Q: What chemical problem does this site on 4-hydroxybenzoyl-CoA thioesterase from Hyphomicrobiales pose?

A: A binder has to satisfy the backbone hydrogen bonds of an exposed strand while accommodating a mixture of aromatic, aliphatic and charged side chains around it.

Q: The target sequence is: MTHIEVSFGDCDPAGIAFYPNIFRWLDKAFHDWLRPRGGHAHLCVELDALGIGLIDAKAQFRRPIVDGDALVIGLTIKEWSRKTVTIEYEGRIGNALAFQAQEVRGLFKRENGDTFAAEITALKELVETIGEK

The starting minibinder, 75 residues long, is: GPFFEEDGAPGDLLVPPVRIDLPNGLSVVVRAWESGEIRIRVTKERRMEDFQELWDSIAEALTRAYAELEERLRQ

The predicted pose of the binder on its target:
């Protein structure tokens, strides 16, 4: 679970959270989930990778998020595929569902100056092994 | 739990969908319904080589999309 205390600086002039912040908060939630499972820097060194980066995202907002809200973001791994992981998110304020989101991420590597999306199995195995500890 | 496709369309759109396509291959579509629901789809057709560029591009596209949405709603 990732906890965000929404502040005035997170909001547009109308007092509603500026929506690019939502995607930044999803990124924070992903890395909060990843940290006890090795963490981005360590995993990238171990896998010889540039990063675990975004390929696709979608979000559905059901109510505005405003200054002073205590937002709680939950994360679930929906699916591991050959080159991707699909992640679902729910953002709640108290019991109220504020948004749902989904991200597809890949494991990006570089060889001979070229960046590419690698097969993700080694990442899956590492995060599951470390997470079981 | 239900997500996007299980919810179906929540009624009528307030305005036609707003689409922003950036030169680097990132696309954002914002749909706003009369129910008050908003759905945002971010699609990247090209590999991003810089993660900071990705976040900056999302912010730019959404800022432009919401400015366009507000203009359409003032009509």
């Amino acid at each position: 679970m990732t906890h965000i205390e929404v502040s005035f600086g997170d909001c547009d002039p109308a007092g509603i959270a500026f929506y690019p912040n939502i995607f930044r908060w999803l990124d924070k939630a992903f890395h909060d989930w990843l940290r006890p499972r090795g963490g981005h820097a360590h995993l990238c060194v171990e896998l010889d990778a540039l990063g675990i980066g975004l390929i696709d995202a979608k979000a559905q907002f059901r109510r505005p998020i405003v200054d002073g809200d205590a937002l709680v973001i939950g994360l679930t791994i929906k699916e591991w595929s050959r080159k991707t992981v699909t992640i679902e998110y729910e953002g709640r304020i108290g019991n109220a569902l504020a948004f749902q989101a989904q991200e597809v991420r890949g494991l990006f590597k570089r060889e001979n100056g070229d960046t590419f999306a690698a097969e993700i199995t080694a990442l899956k195995e590492l995060v599951e092994t470390i997470g079981e500890k | 739990g239900p997500f996007f496709e299980e919810d179906g369309a929540p009624g009528d759109l307030l305005v036609p969908p707003v689409r922003i396509d950036l030169p680097n291959g990132l696309s954002v579509v914002v749909r706003a319904w009369e129910s008050g629901e908003i759905r945002i789809r971010v699609t990247k057709e090209r590999r991003m080589e810089d993660f900071q560029e990705l976040w900056d591009s999302i912010a730019e596209a959404l800022t432009r999309a919401y400015a366009e949405l507000e203009e359409r709603l003032r009509q």

How is each variant judged?

A: Each carries replacements in the binder and is compared with the incumbent, the best design so far. Structures and outcomes alike come from computation, and nothing is measured.

Q: In F4L+R47E, both positions lie in loops, Phe4 against target Lys58 and Ala59, and Arg47 against target Thr115. Would predicted binding remain the same?

A: Yes, about the same, so the starting design stays. Leu4 has no steady partner, and Glu47 meets target Phe108.

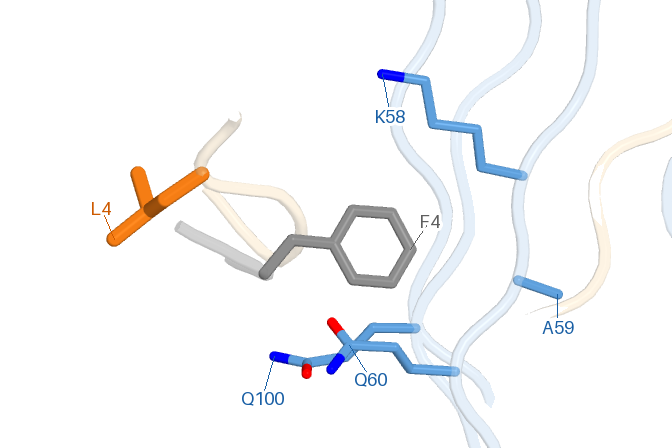
F4L, with the old side chain gray, the new one orange, and target Lys58, Ala59, Gln60 and Gln100 blue. Each close-up shows one of several predicted models, with close polar atoms joined by dashes; the description keeps to bonds found in a majority of the models.

Q: F3W+R47D changes Arg47 and loop residue Phe3, which touches target Lys58, Gln100, Ala101 and Gln102. Is this a weaker binder in the model?

A: Not weaker, just about equivalent, and neither replacement is kept. Trp3 retains target Lys58 and Gln102, while Asp47 only grazes target Thr115. The positive charge at 47 seems dispensable.

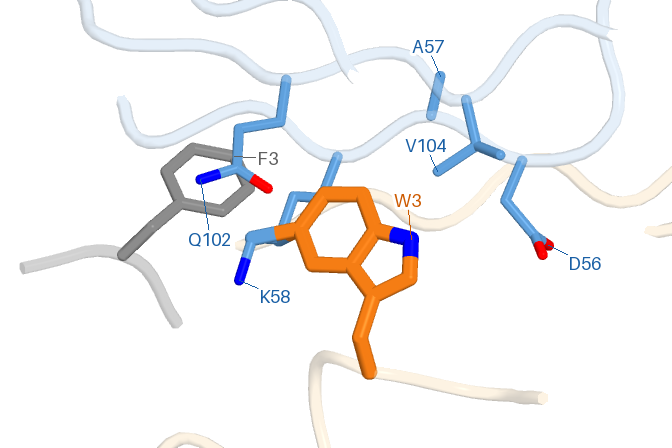
F3W near target Lys58 and Gln102, with the old binder laid onto the new pose.

Q: Does R47F, replacing that arginine beside target Thr115, leave the target more firmly bound in the prediction?

A: Yes, more firmly, and it becomes the incumbent. Phe47 spreads across target Leu50, Gly53, Phe108 and Thr115, and binder Glu49 gains a salt bridge to target Arg110. A flat ring probably suits this largely nonpolar patch better than either charge does.

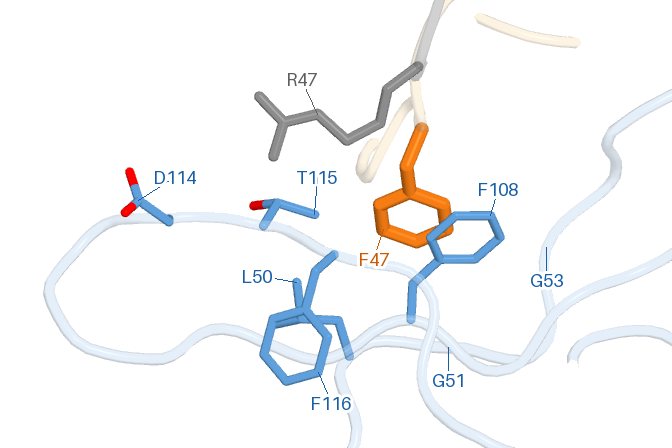
R47F among target Leu50, Gly53, Phe108 and Thr115.

Q: Thr63, in the binder's helix, just brushes target Phe18. Does T63V give the target a stronger predicted partner?

A: No, an equivalent one, so threonine stays. Val63 rests against target Phe18, but the closer contact apparently adds little.

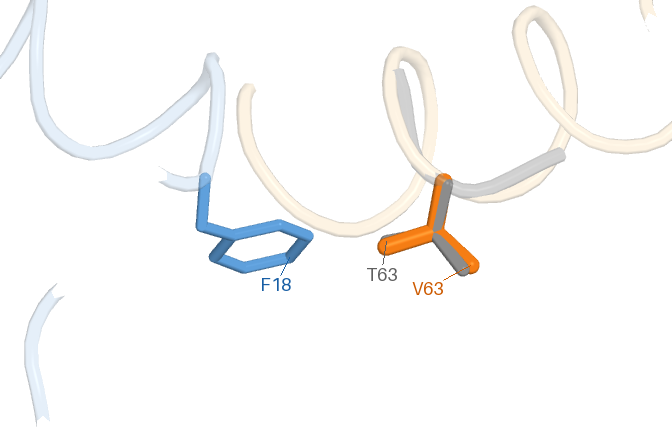
T63V beside target Phe18.

Q: Lys44, on the binder's third strand, hydrogen-bonds to the backbone of target Leu54 and pairs its own backbone with target Ile55. With K44L as the only difference, would binding remain the same?

A: No, it is predicted to increase greatly, and Leu44 is carried forward. The backbone pairing survives, and the side chain now lies against target Leu54. Burying the leucines together is probably worth more than the lost hydrogen bond.

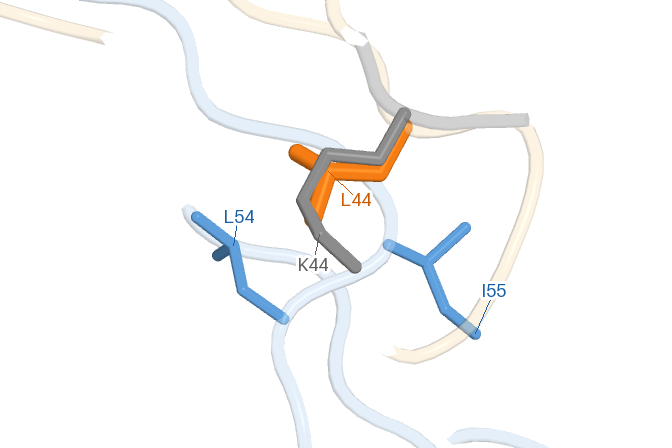
K44L beside target Leu54 and Ile55.

Q: On the same strand, Ile40 touches target Tyr19, Phe23 and Phe61 and pairs with target Ala59. Does I40Y make a weaker binder?

A: Yes, a weaker one by prediction, so isoleucine stays. Tyr40 keeps the pairing and touches target Phe23, Ala59 and Phe61, but both it and binder Leu62 lose target Tyr19. The larger, polar-tipped ring may crowd this aromatic cluster.

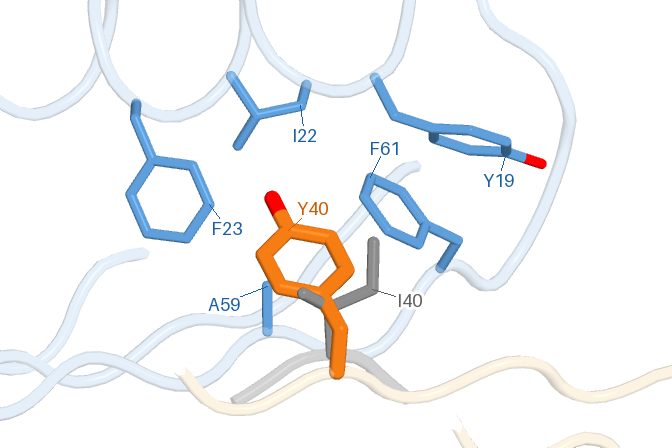
I40Y among target Tyr19, Phe23, Ala59 and Phe61.

Q: Binder Phe4 now touches target Lys58, Ala59, Gln60 and Ala101, and binder Glu5 forms a salt bridge with that lysine. Is the target expected to be held more firmly with F4I+E5D?

A: No, about as firmly, and the incumbent stands. Ile4 contacts only target Gln60, and Asp5 hardly reaches the lysine, suggesting that the lost contacts contribute little.

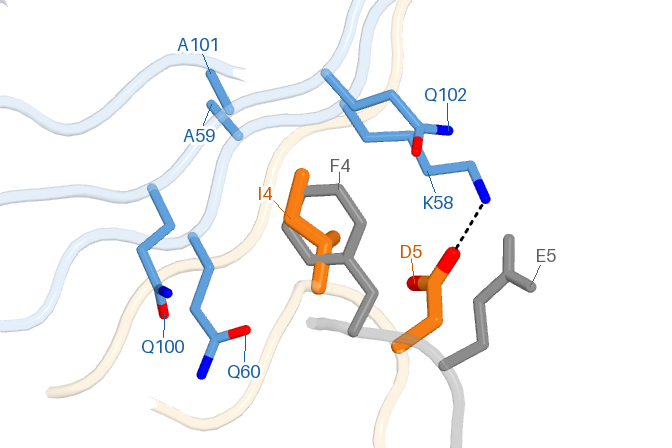
F4I+E5D near target Lys58, Ala59, Gln60 and Ala101.

Q: In D7E+V42L+F47M+W55R, loop residue Asp7 has no steady partner, Val42 touches target Phe23 and pairs with target Ala57, Phe47 covers its nonpolar patch, and helical Trp55 lies on target Phe23, Arg24 and Asp27. Is this a stronger partner?

A: No, a far weaker one in the model, and it is dropped. Glu7 stays free, and Leu42 keeps the valine's contacts. Met47 shifts from target Leu50 and Gly53 toward target Phe116 and Ala117, while Arg55 trades broad packing for a salt bridge to target Asp27. Losing the aromatic rings is a plausible cause, though no replacement is isolated.

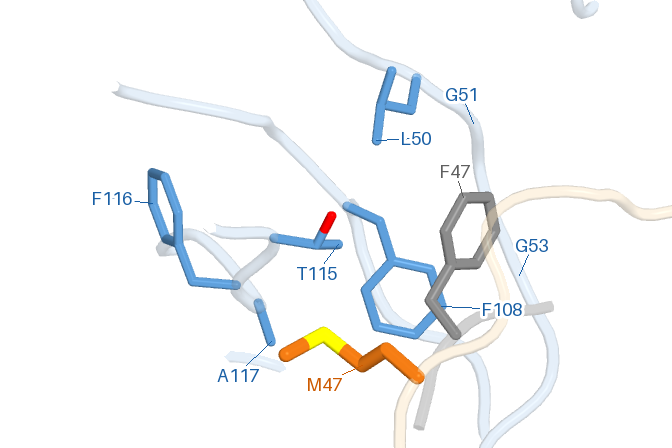
F47M near target Leu50, Gly53, Phe108, Thr115 and Phe116.

Q: F4Y+E5R+I40W+I58E changes the loop pair beside target Lys58, Ile40 in the aromatic cluster, and helical Ile58, which touches target Pro20 and Phe23. Would binding remain the same?

A: No, predicted binding falls sharply, and the incumbent stays. The binder cannot be placed reliably, so its new contacts are unknown. Excess bulk at 40 or a buried charge at 58 could be responsible.

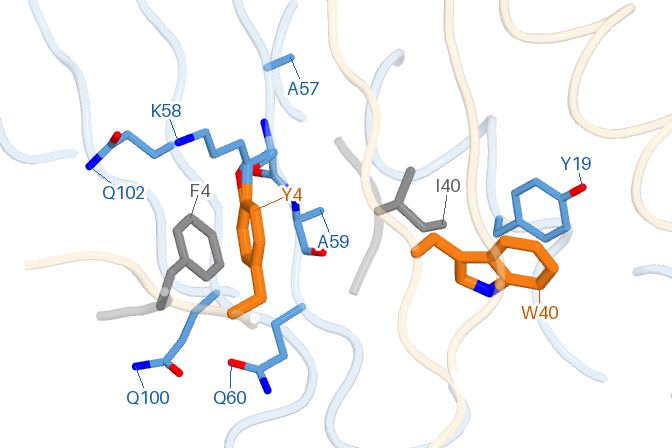
I40W and F4Y with target Tyr19, Lys58, Ala59 and Gln60.

Q: Binder strand residue Arg39 leans on target Gln60, while Phe51 in the binder's helix has no lasting contact. Does R39T+F51K weaken the binder?

A: It is predicted to be stronger, in fact, and both replacements are kept. Thr39 still touches target Gln60. Lys51 forms a salt bridge with target Asp27 and a hydrogen bond with target His31, despite sitting near the like charge of target Arg105. Binder Glu37 also gains a salt bridge to target Arg62. These polar contacts may help, but neither replacement can be credited alone.

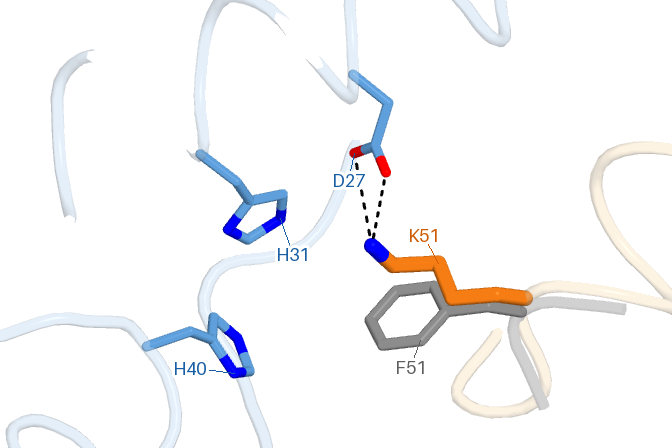
F51K near target Asp27, His31 and His40.

Q: Binder Ile38 touches target Tyr19 and Phe61, pairing with the latter's backbone, and binder Val42 sits on target Phe23. Does I38E+V42H hold the target more firmly?

A: No, far less firmly by prediction, so it is set aside. No trustworthy arrangement emerges to explain this. Polar side chains facing aromatic rings would probably shed water without gaining good partners.

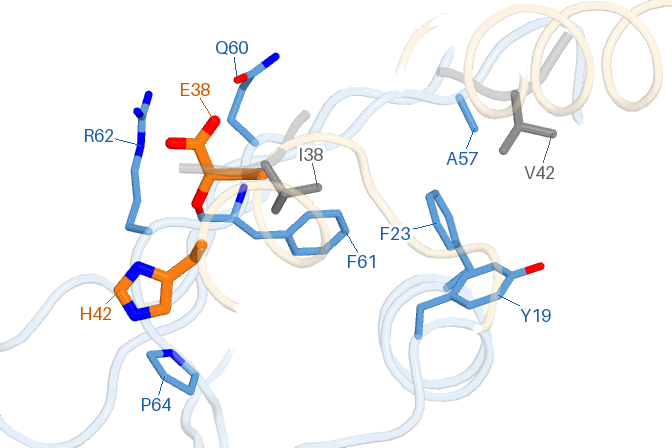
I38E+V42H with target Tyr19, Phe23, Ala57 and Phe61.

Q: In the incumbent, Phe3 touches target Gln102, and Glu5 has no regular partner. Does F3Y+E5S give the target a stronger modelled partner?

A: No, an equivalent one, and it is not kept. Tyr3 moves to target Glu88, and Ser5 skims target Gln60. This loop appears to rearrange at little cost.

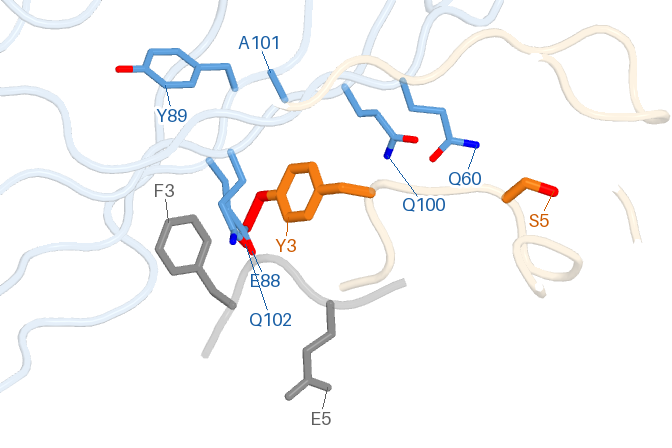
F3Y+E5S near target Gln60, Glu88 and Gln102, with the old binder laid onto the new pose.

Q: In E37Q+I38L+F47W+L62F, strand residue Glu37 hydrogen-bonds to target Gln60 and bridges to target Arg62, Ile38 touches target Tyr19 and Phe61, Phe47 covers its patch, and helical Leu62 meets target Pro20 and Phe23. Would binding remain the same?

A: No, it is expected to increase, making this the incumbent. Gln37 keeps both partners without the salt bridge, and Leu38 keeps target Tyr19 and the backbone pairing. Trp47 adds target Gly51 to its patch, while Phe62 lies on target Phe18, Tyr19 and Pro20. The larger rings may bury more surface, though the individual contributions are unresolved.

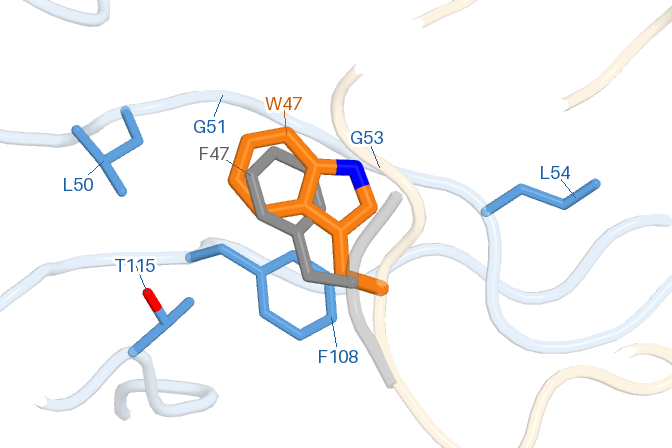
F47W among target Leu50, Gly51, Gly53, Phe108 and Thr115.

Q: F3G removes a ring that now touches target Lys58 and Gln102. Is the binder predicted to be weaker?

A: Not weaker, just equivalent, and Phe3 stays. Gly3 scarcely meets target Glu88, while binder Phe4 picks up target Lys58 and Gln100, perhaps compensating.

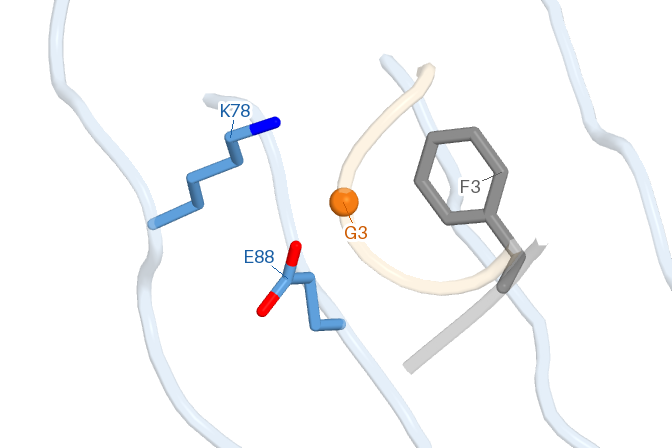
F3G near target Lys78 and Glu88, with the old binder laid onto the new pose.

Q: P2K+L38M+W47R+W55Q replaces loop residue Pro2 against target Gln100, Leu38 against target Tyr19, Trp47 on its patch, and Trp55 over target Phe23, Arg24 and Asp27. Is the target bound more firmly?

A: No, less firmly in the model, so none is kept. Lys2 retains a backbone hydrogen bond to target Gln100, and Met38 keeps the leucine's contacts. Arg47 hydrogen-bonds to the backbone of target Leu50 but leaves the glycines. Gln55 bonds to the backbones of target Pro20 and Arg24 but leaves target Phe23. These bonds seem a poor exchange for aromatic packing.

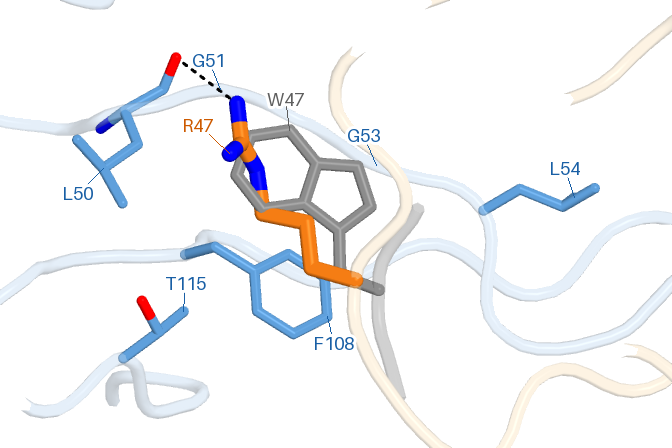
W47R among target Leu50, Gly51, Gly53, Phe108 and Thr115.

Q: In F3Q+F4L+R41E+K51V, Phe3 touches target Lys58 and Gln102, Phe4 meets target Gln60, and Arg41 and Lys51 form salt bridges with target Asp56 and Asp27, respectively. Is this a stronger partner?

A: No, it is computed to be equivalent, and the incumbent stands. Gln3 grazes target Lys58, while Leu4 settles against target Lys58, Ala59, Ala101 and Gln102. Glu41 touches that lysine too, and Val51 has no steady contact. Both salt bridges go, as does binder Leu44's contact with target Leu54, so the contacts do not readily explain the tie.

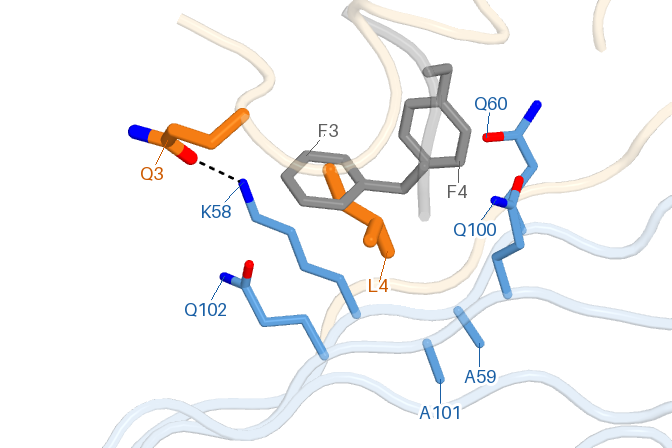
F4L and F3Q near target Lys58, Ala59 and Gln102, with the old binder laid onto the new pose.

Q: Q37T+L44K+W47R+W55F changes Gln37 beside target Gln60 and Arg62, Leu44 on target Leu54, and the tryptophans at target Phe108 and Phe23. Would binding remain the same?

A: No, it is predicted to decrease, and the variant is dropped. Thr37 makes only glancing contacts, Lys44 retains just the backbone pairing, and Arg47 again leaves the target's glycines. Phe55 keeps the tryptophan's partners. The earlier single replacements point to 44 and 47 as likely causes.

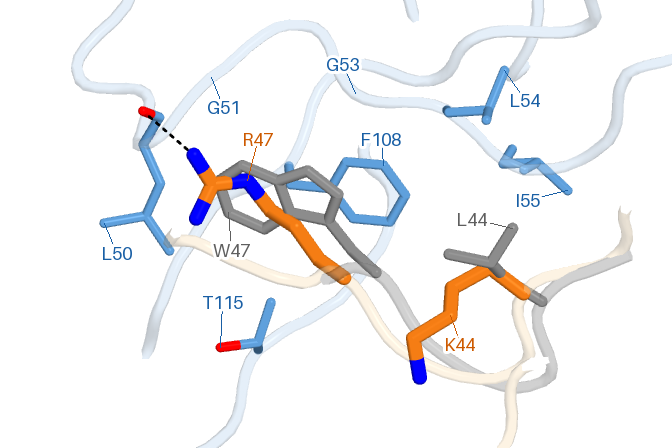
W47R and L44K near target Leu50, Leu54, Ile55 and Phe108.

Q: R41M+L44N+I58N+A59F replaces Arg41 beside target Asp56 and Lys58, Leu44 on target Leu54, and helical Ile58 and Ala59 on target Phe23 and Phe18, respectively. Is this a weaker binder?

A: Yes, far weaker by prediction, and it is not kept. Its placement is too uncertain to reveal contacts. Asparagine at two nonpolar positions, or crowding at 59, might explain the loss.

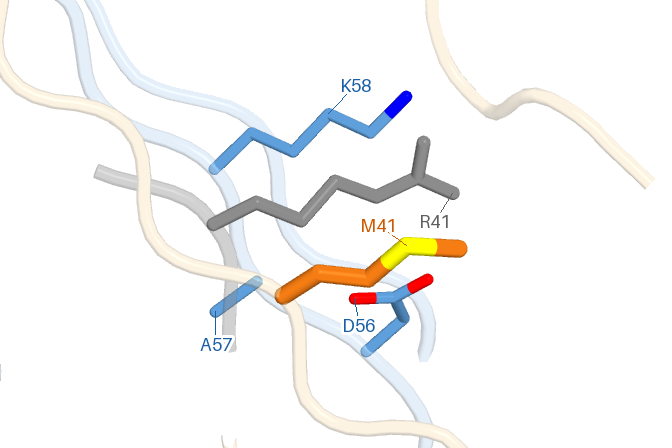
R41M with target Asp56, Ala57 and Lys58.

Q: Which design ranks best overall?

A: The one carrying E37Q+I38L+R39T+K44L+R47W+F51K+L62F relative to the start. It is predicted to bind far better than the start, with a confidently modelled interface.

Its sequence is: GPFFEEDGAPGDLLVPPVRIDLPNGLSVVVRAWESGQLTIRVTLERWMEDKQELWDSIAEAFTRAYAELEERLRQ

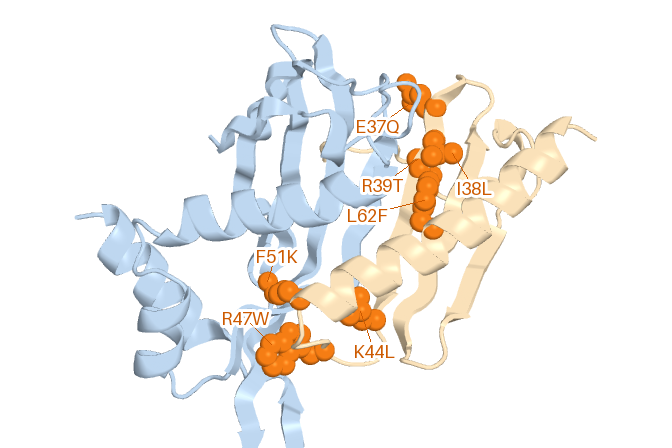
The final complex, with the target pale blue, the binder pale orange, and side chains that differ from the start as orange spheres.

Q: What does this target want from a binder?

A: The predictions favor a strand whose positions 38, 40, 42 and 44 pair with target Phe61, Ala59, Ala57 and Ile55 and carry aliphatic side chains. The clearest gains come from leucine at 44, beside target Leu54, and an aromatic ring at 47, over target Leu50, Gly53 and Phe108. On the binder's helix, Trp55, Ile58 and Phe62 cover the region around target Tyr19 and Phe23, though their support comes only from combined replacements.

Binder positions 3 to 5 tolerate many changes, and the salt bridges from 41 and 51 appear optional. The predictions disfavor a large ring at 40 and, with less certainty about each position, charged or polar side chains at 38, 42, 55 and 58.